# Redesigning a minibinder for S-adenosylmethionine decarboxylase

Our target is S-adenosylmethionine decarboxylase from Nanoarchaeota: MNKEYKKIYVKDVKRLLTMVKISRNENFIDIIKEFSNDLAKILNSRLLYHKIYLFPADFEGNKDITFIGILTTSHIVISSYTEEDGIYIDIDAAWCSGENLNKEKFEELIKKYFKNYEIKSFKIYNYLGEESLLS

Our first working design is this 90-residue minibinder: GDEDEKKIISLRQFLKAIITRLILLMKRLKRLIRAYKEKKNKDDDDDDDDEDADEEFIEQAFVILIQMIVLLPEAIIIIILIIKLIKRRN

A model of the two together, with the target as the first chain:
């Protein structure tokens, strides 16, 4: 079977901005790499490099993170913010594979890792904005 | 037309998401600086720990600043696109 390289057009670049609240008892730090690998696969991409940074949180016993991932097609940046009512997971993912991601498919991923969650916002944008937003 | 209004609404929501992230990063930076200052005040007598804390702080601050530097141009581009659409509508 012949290997063919798909030409990437700027209008095919998409970005997910979503905020997911999970329980403060969830084990997010330990699963972030596996979660990010699965997200990359859904975007028809592969995680090439990652680094995790820890930050102080206002609540005892908690650390917040920024996960920076380099994909074959772009990047994933995931930040956690611990609040009194839960951990807010900010997911900023981009891809140029042309793969379509909808809320249902994303929620299937979330359910694999978290029992109690709430998707606070879920938006997908084209970087150029015009064709995706115009449709 | 109605298409231009839908584009403007969607771009404004995207801009709001970017601004929200910038605000969260500013809050994280302030919290980081506060924690660093408190650590330095309590440990004035131990210089060896100061070097490790300084390196960690610099790396943490740097990643926050990089995230802000990436998000700011995106906000500016979205504002320009919104202005272009408003001018085209008029």
């Amino acid at each position: 079977m012949n290997k063919e390289y798909k030409k990437i057009y700027v209008k095919d670049v998409k970005r997910l901005l979503t905020m997911v609240k999970i329980s403060r008892n969830e084990n997010f730090i330990d699963i972030i790499k596996e979660f990010s690998n699965d997200l990359a696969k859904i975007l028809n991409s592969r995680l090439l490099y990652h680094k995790i940074y820890l930050f102080p949180a206002d609540f005892e016993g908690n650390k917040d993170i920024t996960f920076i991932g380099i994909l074959t097609t772009s990047h994933i940046v995931i930040s956690s913010y611990t609040e009194e009512d839960g951990i807010y997971i900010d997911i900023d993912a981009a891809w140029c594979s042309g793969e379509n991601l909808n809320k249902e498919k994303f929620e299937e991923l979330i359910k694999k890792y978290f029992k109690n969650y709430e998707i606070k916002s879920f938006k997908i944008y084209n970087y150029l904005g015009e064709e995706s937003l115009l449709s | 037309g109605d298409e231009d209004e839908k584009k403007i609404i969607s771009l404004r929501q995207f801009l709001k998401a970017i601004i929200t992230r910038l605000i969260l990063l500013m809050k994280r930076l302030k919290r980081l600086i506060r924690a660093y200052k408190e650590k330095k005040n309590k440990d004035d007598d131990d210089d060896d720990d100061d070097e490790d804390a300084d390196e960690e702080f610099i790396e943490q601050a740097f990643v926050i600043l990089i995230q802000m530097i990436v998000l700011l141009p995106e906000a500016i581009i979205i504002i320009i696109l919104i202005i272009k659409l408003i001018k085209r509508r008029n």

Every structure and binding effect here is predicted by computation, not measured.

## L11I+K27M

We begin on the binder's first helix, where L11 rests against target L133 and K27 forms a salt bridge with target E83. Carrying L11I+K27M, the binder is predicted to bind about as well as before.

I11 only grazes target E130, and M27 settles against target Y81. Binder R31 takes over the bridge to E83, which may cushion the loss. We keep the starting sequence.

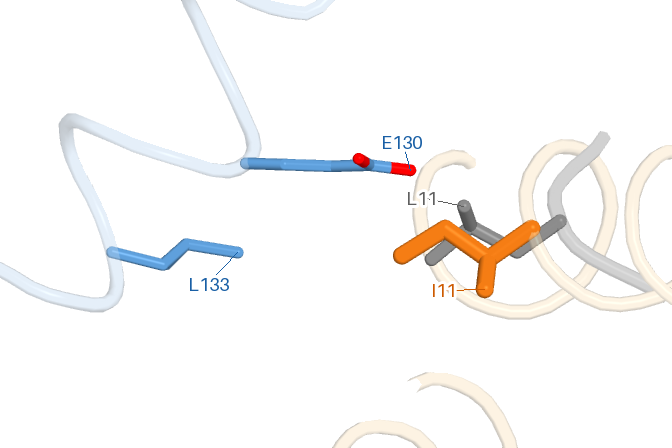
L11I near target E130 and L133, with the old side chain gray, the new one orange and target residues blue. Dashes in these pictures mark polar contacts in a single prediction; some don't hold up in repeat predictions, and the text doesn't count them.

## R21K+L32K

On the same helix, R21 bridges to target D90 and hydrogen-bonds to the backbone of target T18, while L32 brushes target P56. In the prediction, R21K+L32K appears detrimental to binding.

K21 pairs with target D90 and D92 but loses the backbone bond, so charge alone may not replace arginine's branched hydrogen-bonding group. K32 makes little contact, though binder A35 also loses target P56, and either substitution could be responsible. We take neither.

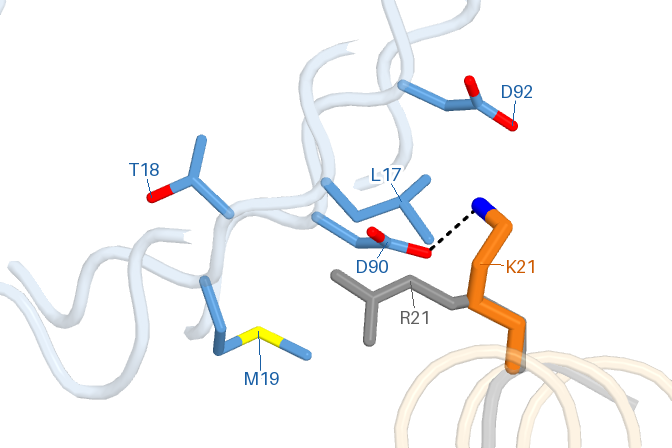
R21K with target T18, D90 and D92.

## L11S+L24N

Now two first-helix leucines turn polar: L11, against target L133, and L24, against target Y81. Relative to the working design, L11S+L24N is predicted to give an equivalent binder.

S11 has no stable contact, N24 still meets Y81, and binder R31 gains a bridge to target E83. Neither leucine seems essential, but the working design stands.

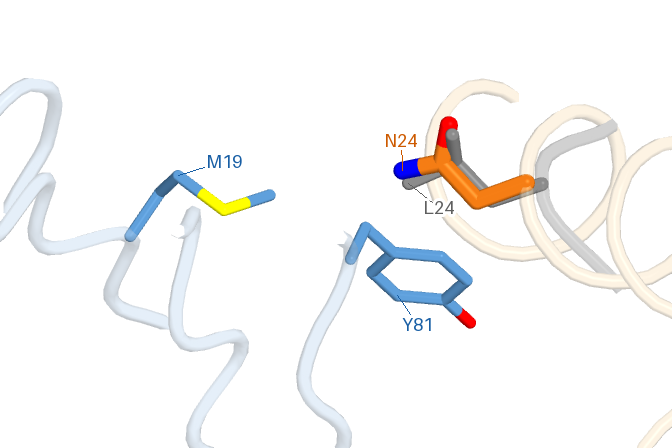
L24N beside target M19 and Y81.

## E59D+K84L

Over on the second helix, E59 lies against target Y53, and K84 has no lasting target contact. E59D+K84L makes the modelled interaction neither stronger nor weaker.

The shorter D59 hardly reaches Y53, suggesting that this contact matters little, and L84 finds no partner. We leave both behind.

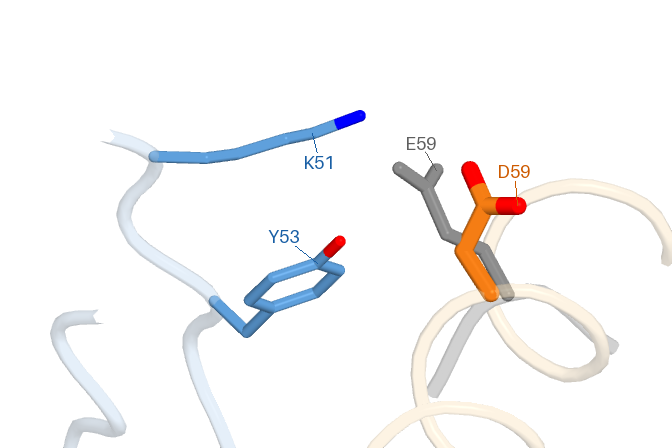
E59D near target K51 and Y53.

## Q13S+F14L

Back on the first helix, Q13 hydrogen-bonds to target K123, and F14 sits against target L17 and Y125, all strand residues. With Q13S+F14L, the binder is predicted to bind more strongly than the working design.

S13 now hydrogen-bonds to Y125, while L14 nestles against that tyrosine and target G129. A small hydroxyl beside a nonpolar side chain plausibly suits tyrosine's mixed character, though we cannot divide the credit. This becomes our working design.

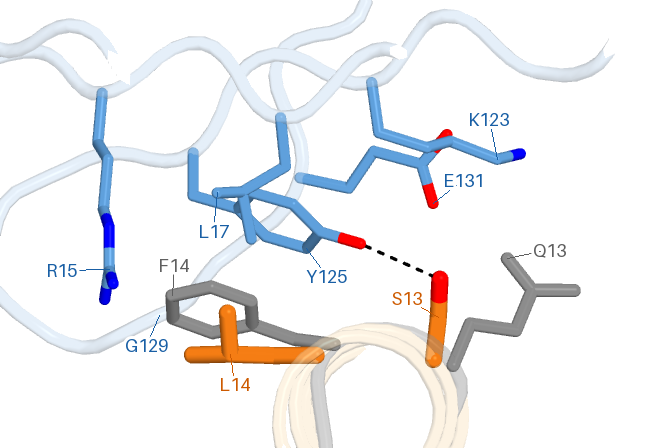
Q13S+F14L with target L17, K123, Y125 and G129.

## D2E+E5K

Near the binder's amino terminus, D2 and E5 have no consistent target partners. D2E+E5K appears inconsequential for predicted binding.

Neither new residue engages the target, which probably explains why even a charge reversal goes unnoticed. We carry neither forward.

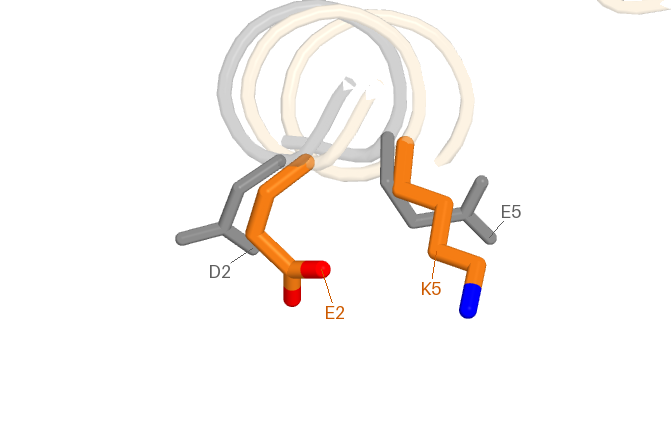
D2E+E5K, with no target residue close enough to draw.

## L14Y+L24W

What about larger rings on the first helix? L14 touches target Y125 and G129, and L24 touches target Y81. L14Y+L24W is predicted to make a binder on a par with the working design.

Y14 keeps those neighbours, reaches target L17, hydrogen-bonds to target R15 and adds a backbone hydrogen bond with Y125. W24 spans target Y81 and E83, while binder R31 loses target A57. Notice that the added contacts bring no clear predicted gain. Both leucines stay.

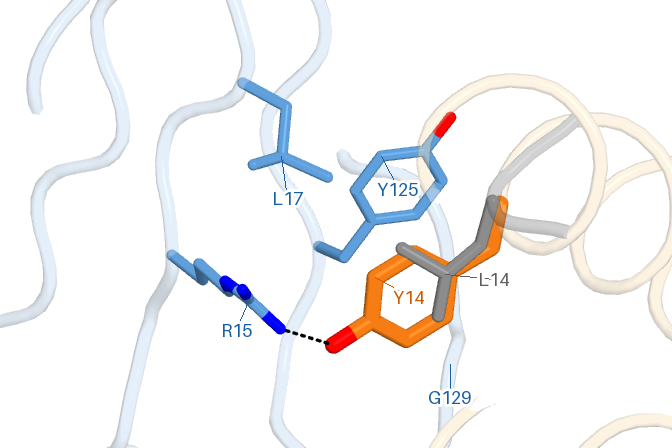
L14Y among target R15, L17, Y125 and G129.

## R88E+R89L

At the end of the second helix, R88 and R89 make no sustained contact with the target. R88E+R89L leaves the computed interaction about as strong as before.

The replacements also stay clear of the interface, so charge here seems to matter little. The working design is unchanged.

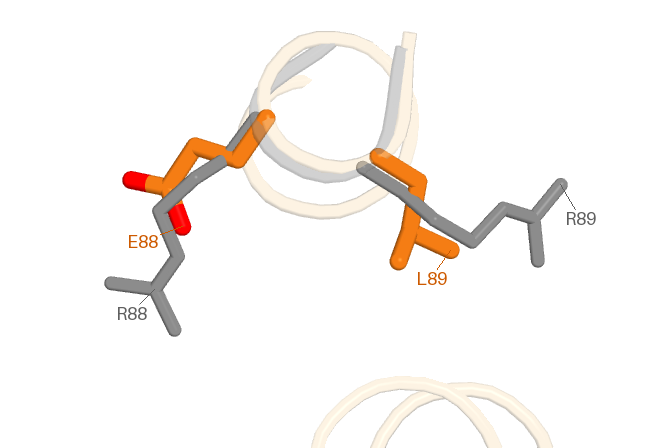
R88E+R89L, with no target residue near enough to show.

## L25R+E59K

L25, on the first helix, skims target Y81. E59, on the second, bridges to target K51 in the working design and touches target Y53. Carrying L25R+E59K, the binder is expected to bind much the same.

R25 hydrogen-bonds to target S79 and Y81, while K59 disengages, as we might expect opposite another lysine. A gain may cancel a loss, or both may be minor. We adopt neither.

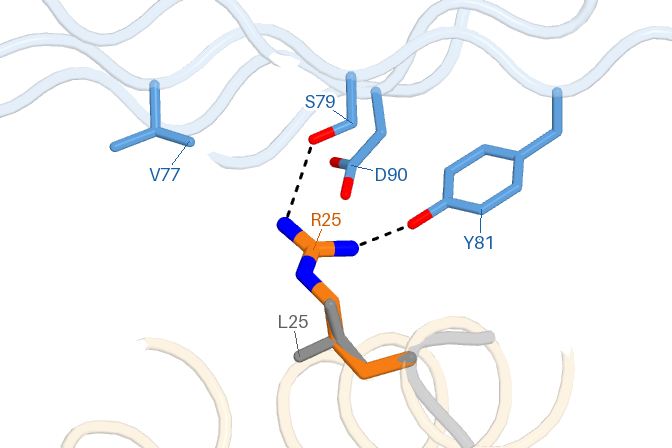
L25R near target V77, S79, Y81 and D90.

## L14W+Q60E

Binder L14 lies against target Y125 and G129. On the second helix, Q60 hydrogen-bonds to the backbone of target L54 and leans on target F55. L14W+Q60E appears severely detrimental to predicted binding.

W14 keeps its neighbours and adds a backbone hydrogen bond with Y125. E60 still touches F55 but loses the L54 bond, perhaps because glutamate lacks glutamine's hydrogen-bond donor. Binder R28 also loses its bond to the target's I65 backbone, and binder R31 leaves target A57. Tryptophan's bulk could contribute, and we discard both.

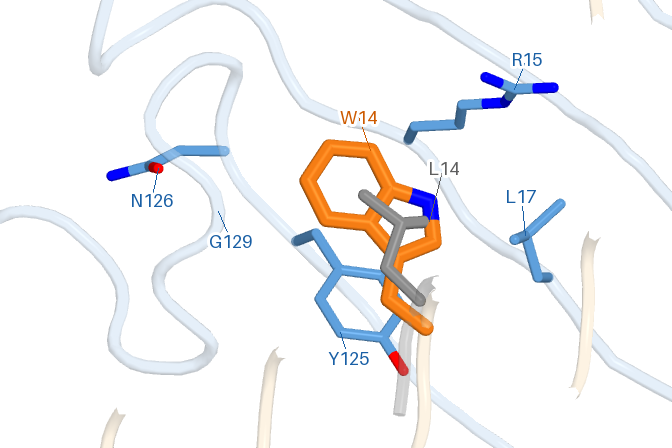
L14W with target L17, Y125 and G129.

## K27H+V63L

Here first-helix K27 bridges to target E83, and second-helix V63 sits against target Y53 and F55. Relative to the working design, K27H+V63L is predicted to make a poorer binder.

H27 loses contact, L63 reaches further to target T66 and I68, and binder R31 slips off target P56. Losing K27's bridge is tolerated in our K27M design, but there R31 steps in. An unreplaced bridge or crowding by leucine could explain the difference. We keep K27 and V63.

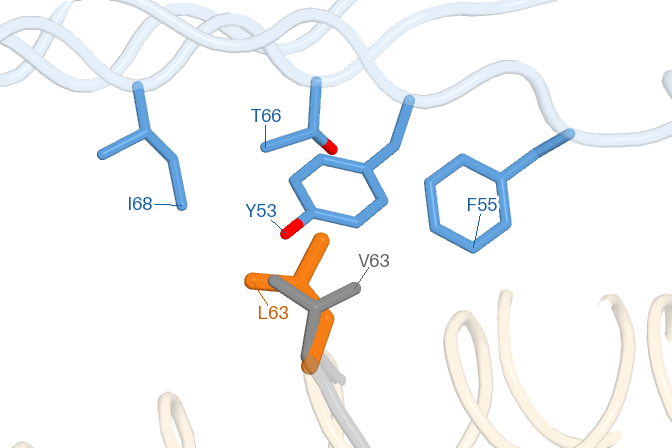
V63L among target Y53, F55, T66 and I68.

## R21Y+Q67L

Binder R21 now lies along target L17 and bridges to target D90. Second-helix Q67 lightly contacts target T66, V77 and S79. R21Y+Q67L makes the predicted interaction much weaker.

Y21 rests against target D92, L67 meets V77, and binder R31 loses target A57. Removing a positive charge from an acidic patch is the likeliest cause, although Q67L may share the blame. Neither is retained.

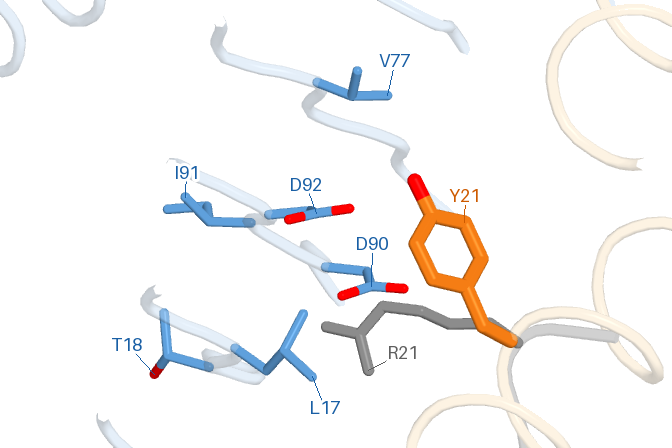
R21Y near target L17, D90 and D92.

## S10N+Q60K

First-helix S10 hydrogen-bonds to the backbone of a target loop at G129 and E131, touching E130 between them. Binder Q60 holds target L54 and F55. With S10N+Q60K, the binder is expected to bind more weakly.

K60 preserves glutamine's contacts, but N10 gives up the loop and only brushes target Y125. Binder R31 also loses target P56 and A57. Serine may fit that loop better, though the new charge at 60 could matter too. We set this design aside.

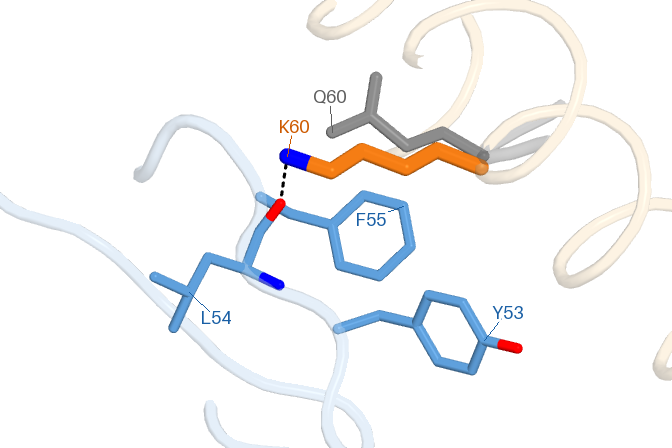
Q60K beside target Y53, L54 and F55.

## A17Q+L81R

Binder A17, on the first helix, just reaches target L17, and binder L81, on the second, has no regular partner. In the prediction, A17Q+L81R appears beneficial to binding.

The longer Q17 makes fuller contact with target L17. R81 lies against target L128 and hydrogen-bonds to its backbone. Both plausibly help by spanning gaps, and we carry them into the working design together.

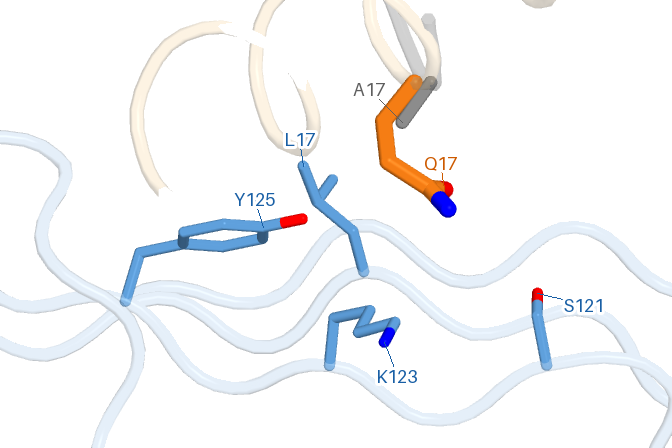
A17Q with target L17, S121, K123 and Y125.

## S10K+R21M

Binder S10 touches target E130 and bonds to the backbone of target E131, while R21 maintains its bridge to target D90. S10K+R21M is predicted to make a far poorer binder than the working design.

K10 merely grazes target S132. M21 contacts target L17, D90 and D92 but cannot form a salt bridge. Binder K7, L11 and S13 lose contacts with target E130, G129 and Y125, respectively. New hydrogen bonds from binder Q17 and Q67 to target S121 and S79 apparently cannot compensate. We keep S10 and R21.

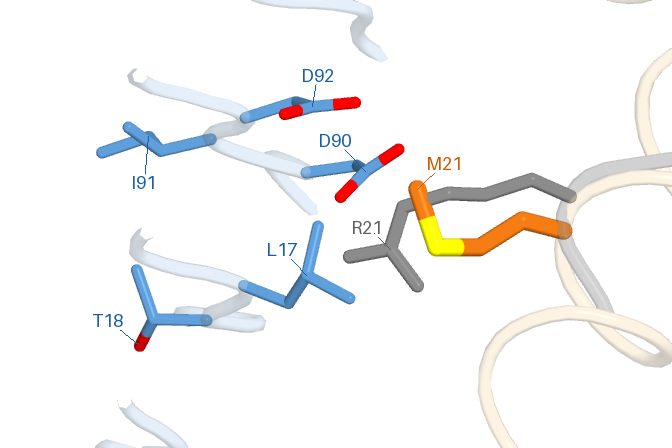
R21M near target L17, D90 and D92.

## L71Y+E74Q

On the second helix, L71 brushes target R15, and E74 forms a salt bridge with it. L71Y+E74Q makes the modelled interaction stronger.

Y71 rests against target D92 and hydrogen-bonds to it, while Q74 holds R15 through a hydrogen bond. Binder R21 regains the target's T18 backbone, though binder L11 leaves target G129. The added polar contacts may outweigh the lost bridge. Both substitutions join the working design.

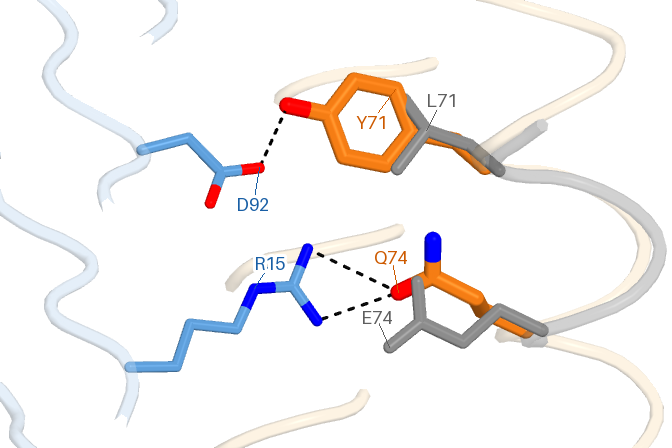
L71Y+E74Q with target R15 and D92.

## R28K+K42A

First-helix R28 touches target F55 and Y81, and hydrogen-bonds to target T66 and the backbones of target I65 and S80. K42, in the binder's loop, has no stable target contact. Carrying R28K+K42A, the binder is predicted to be about as strong as before.

K28 reproduces arginine's contacts, which may explain the tie, and A42 stays unengaged. Binder R31 gains a bridge to target D64 and a bond to the target's T82 backbone, and binder V63 reaches T66, without evident benefit. The working design stands.

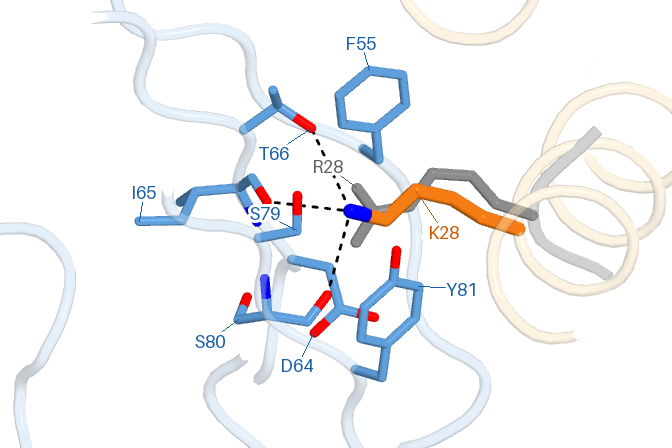
R28K among target F55, I65, T66, S80 and Y81.

## R28K+A35S

Now the same substitution at R28, beside target F55 and Y81, accompanies one at first-helix A35, which touches target P56. R28K+A35S appears to make little difference to predicted binding.

K28 again preserves the network, and S35 still meets P56. Binder V63 reaches target T66, and binder Q67 bonds to target T66 and S79. Both swaps seem conservative enough to be tolerated, but we adopt neither.

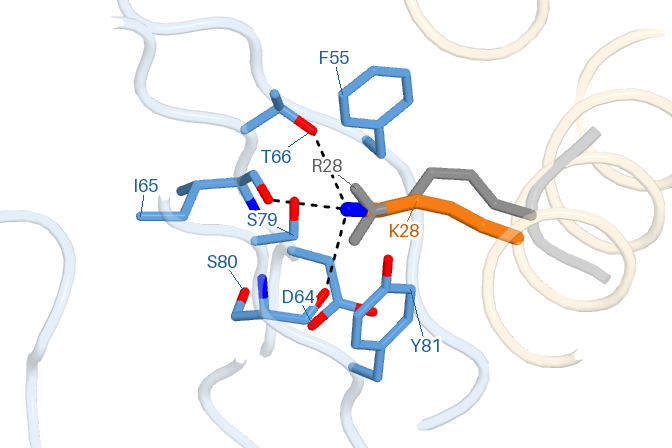
R28K with target F55, T66, S79 and Y81.

## Q13S+F14L+A17Q+L71Y+E74Q+L81R

Our best design overall carries these six substitutions and is predicted, with a confidently modelled interface, to bind far better than the start.

Here is its sequence: GDEDEKKIISLRSLLKQIITRLILLMKRLKRLIRAYKEKKNKDDDDDDDDEDADEEFIEQAFVILIQMIVYLPQAIIIIIRIIKLIKRRN

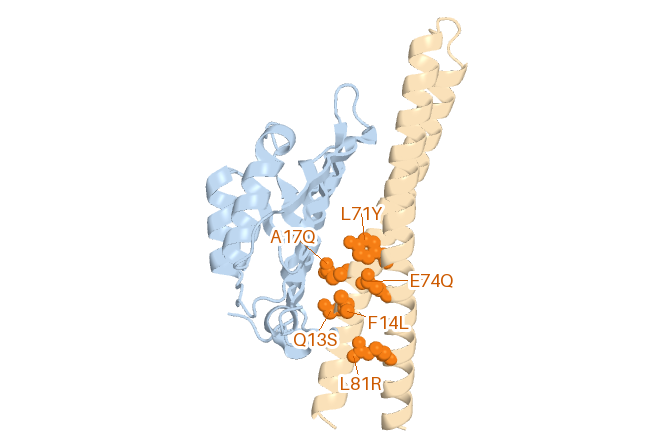
The final complex, with the target pale blue, the binder pale orange and the substituted side chains as orange spheres.

So what does this target want? Our substitutions come in pairs, so each lesson about a single position is an inference.

On the binder's first helix, the predictions favor arginine at 21, facing target D90, and a long positive side chain at 28, arginine or lysine, near target F55 and Y81. They favor serine at 10 against the target loop, serine at 13 with leucine at 14 around target Y125, and glutamine at 17 reaching target L17.

On the second helix, they favor glutamine at 60 for the target's L54 backbone, with nonpolar V63 and I64 against target F55. They also favor polar side chains with reach: tyrosine at 71 for target D92, glutamine at 74 for target R15, and arginine at 81 for the target's L128 backbone.

What should we avoid? Every design that replaces binder S10, R21 or Q60 is predicted to bind more weakly, as is K27H+V63L, and changing charges at the binder's ends offers no predicted gain. The predictions favor preserving the central salt bridge and the bonds to the target's backbone, then building well-matched contacts around them.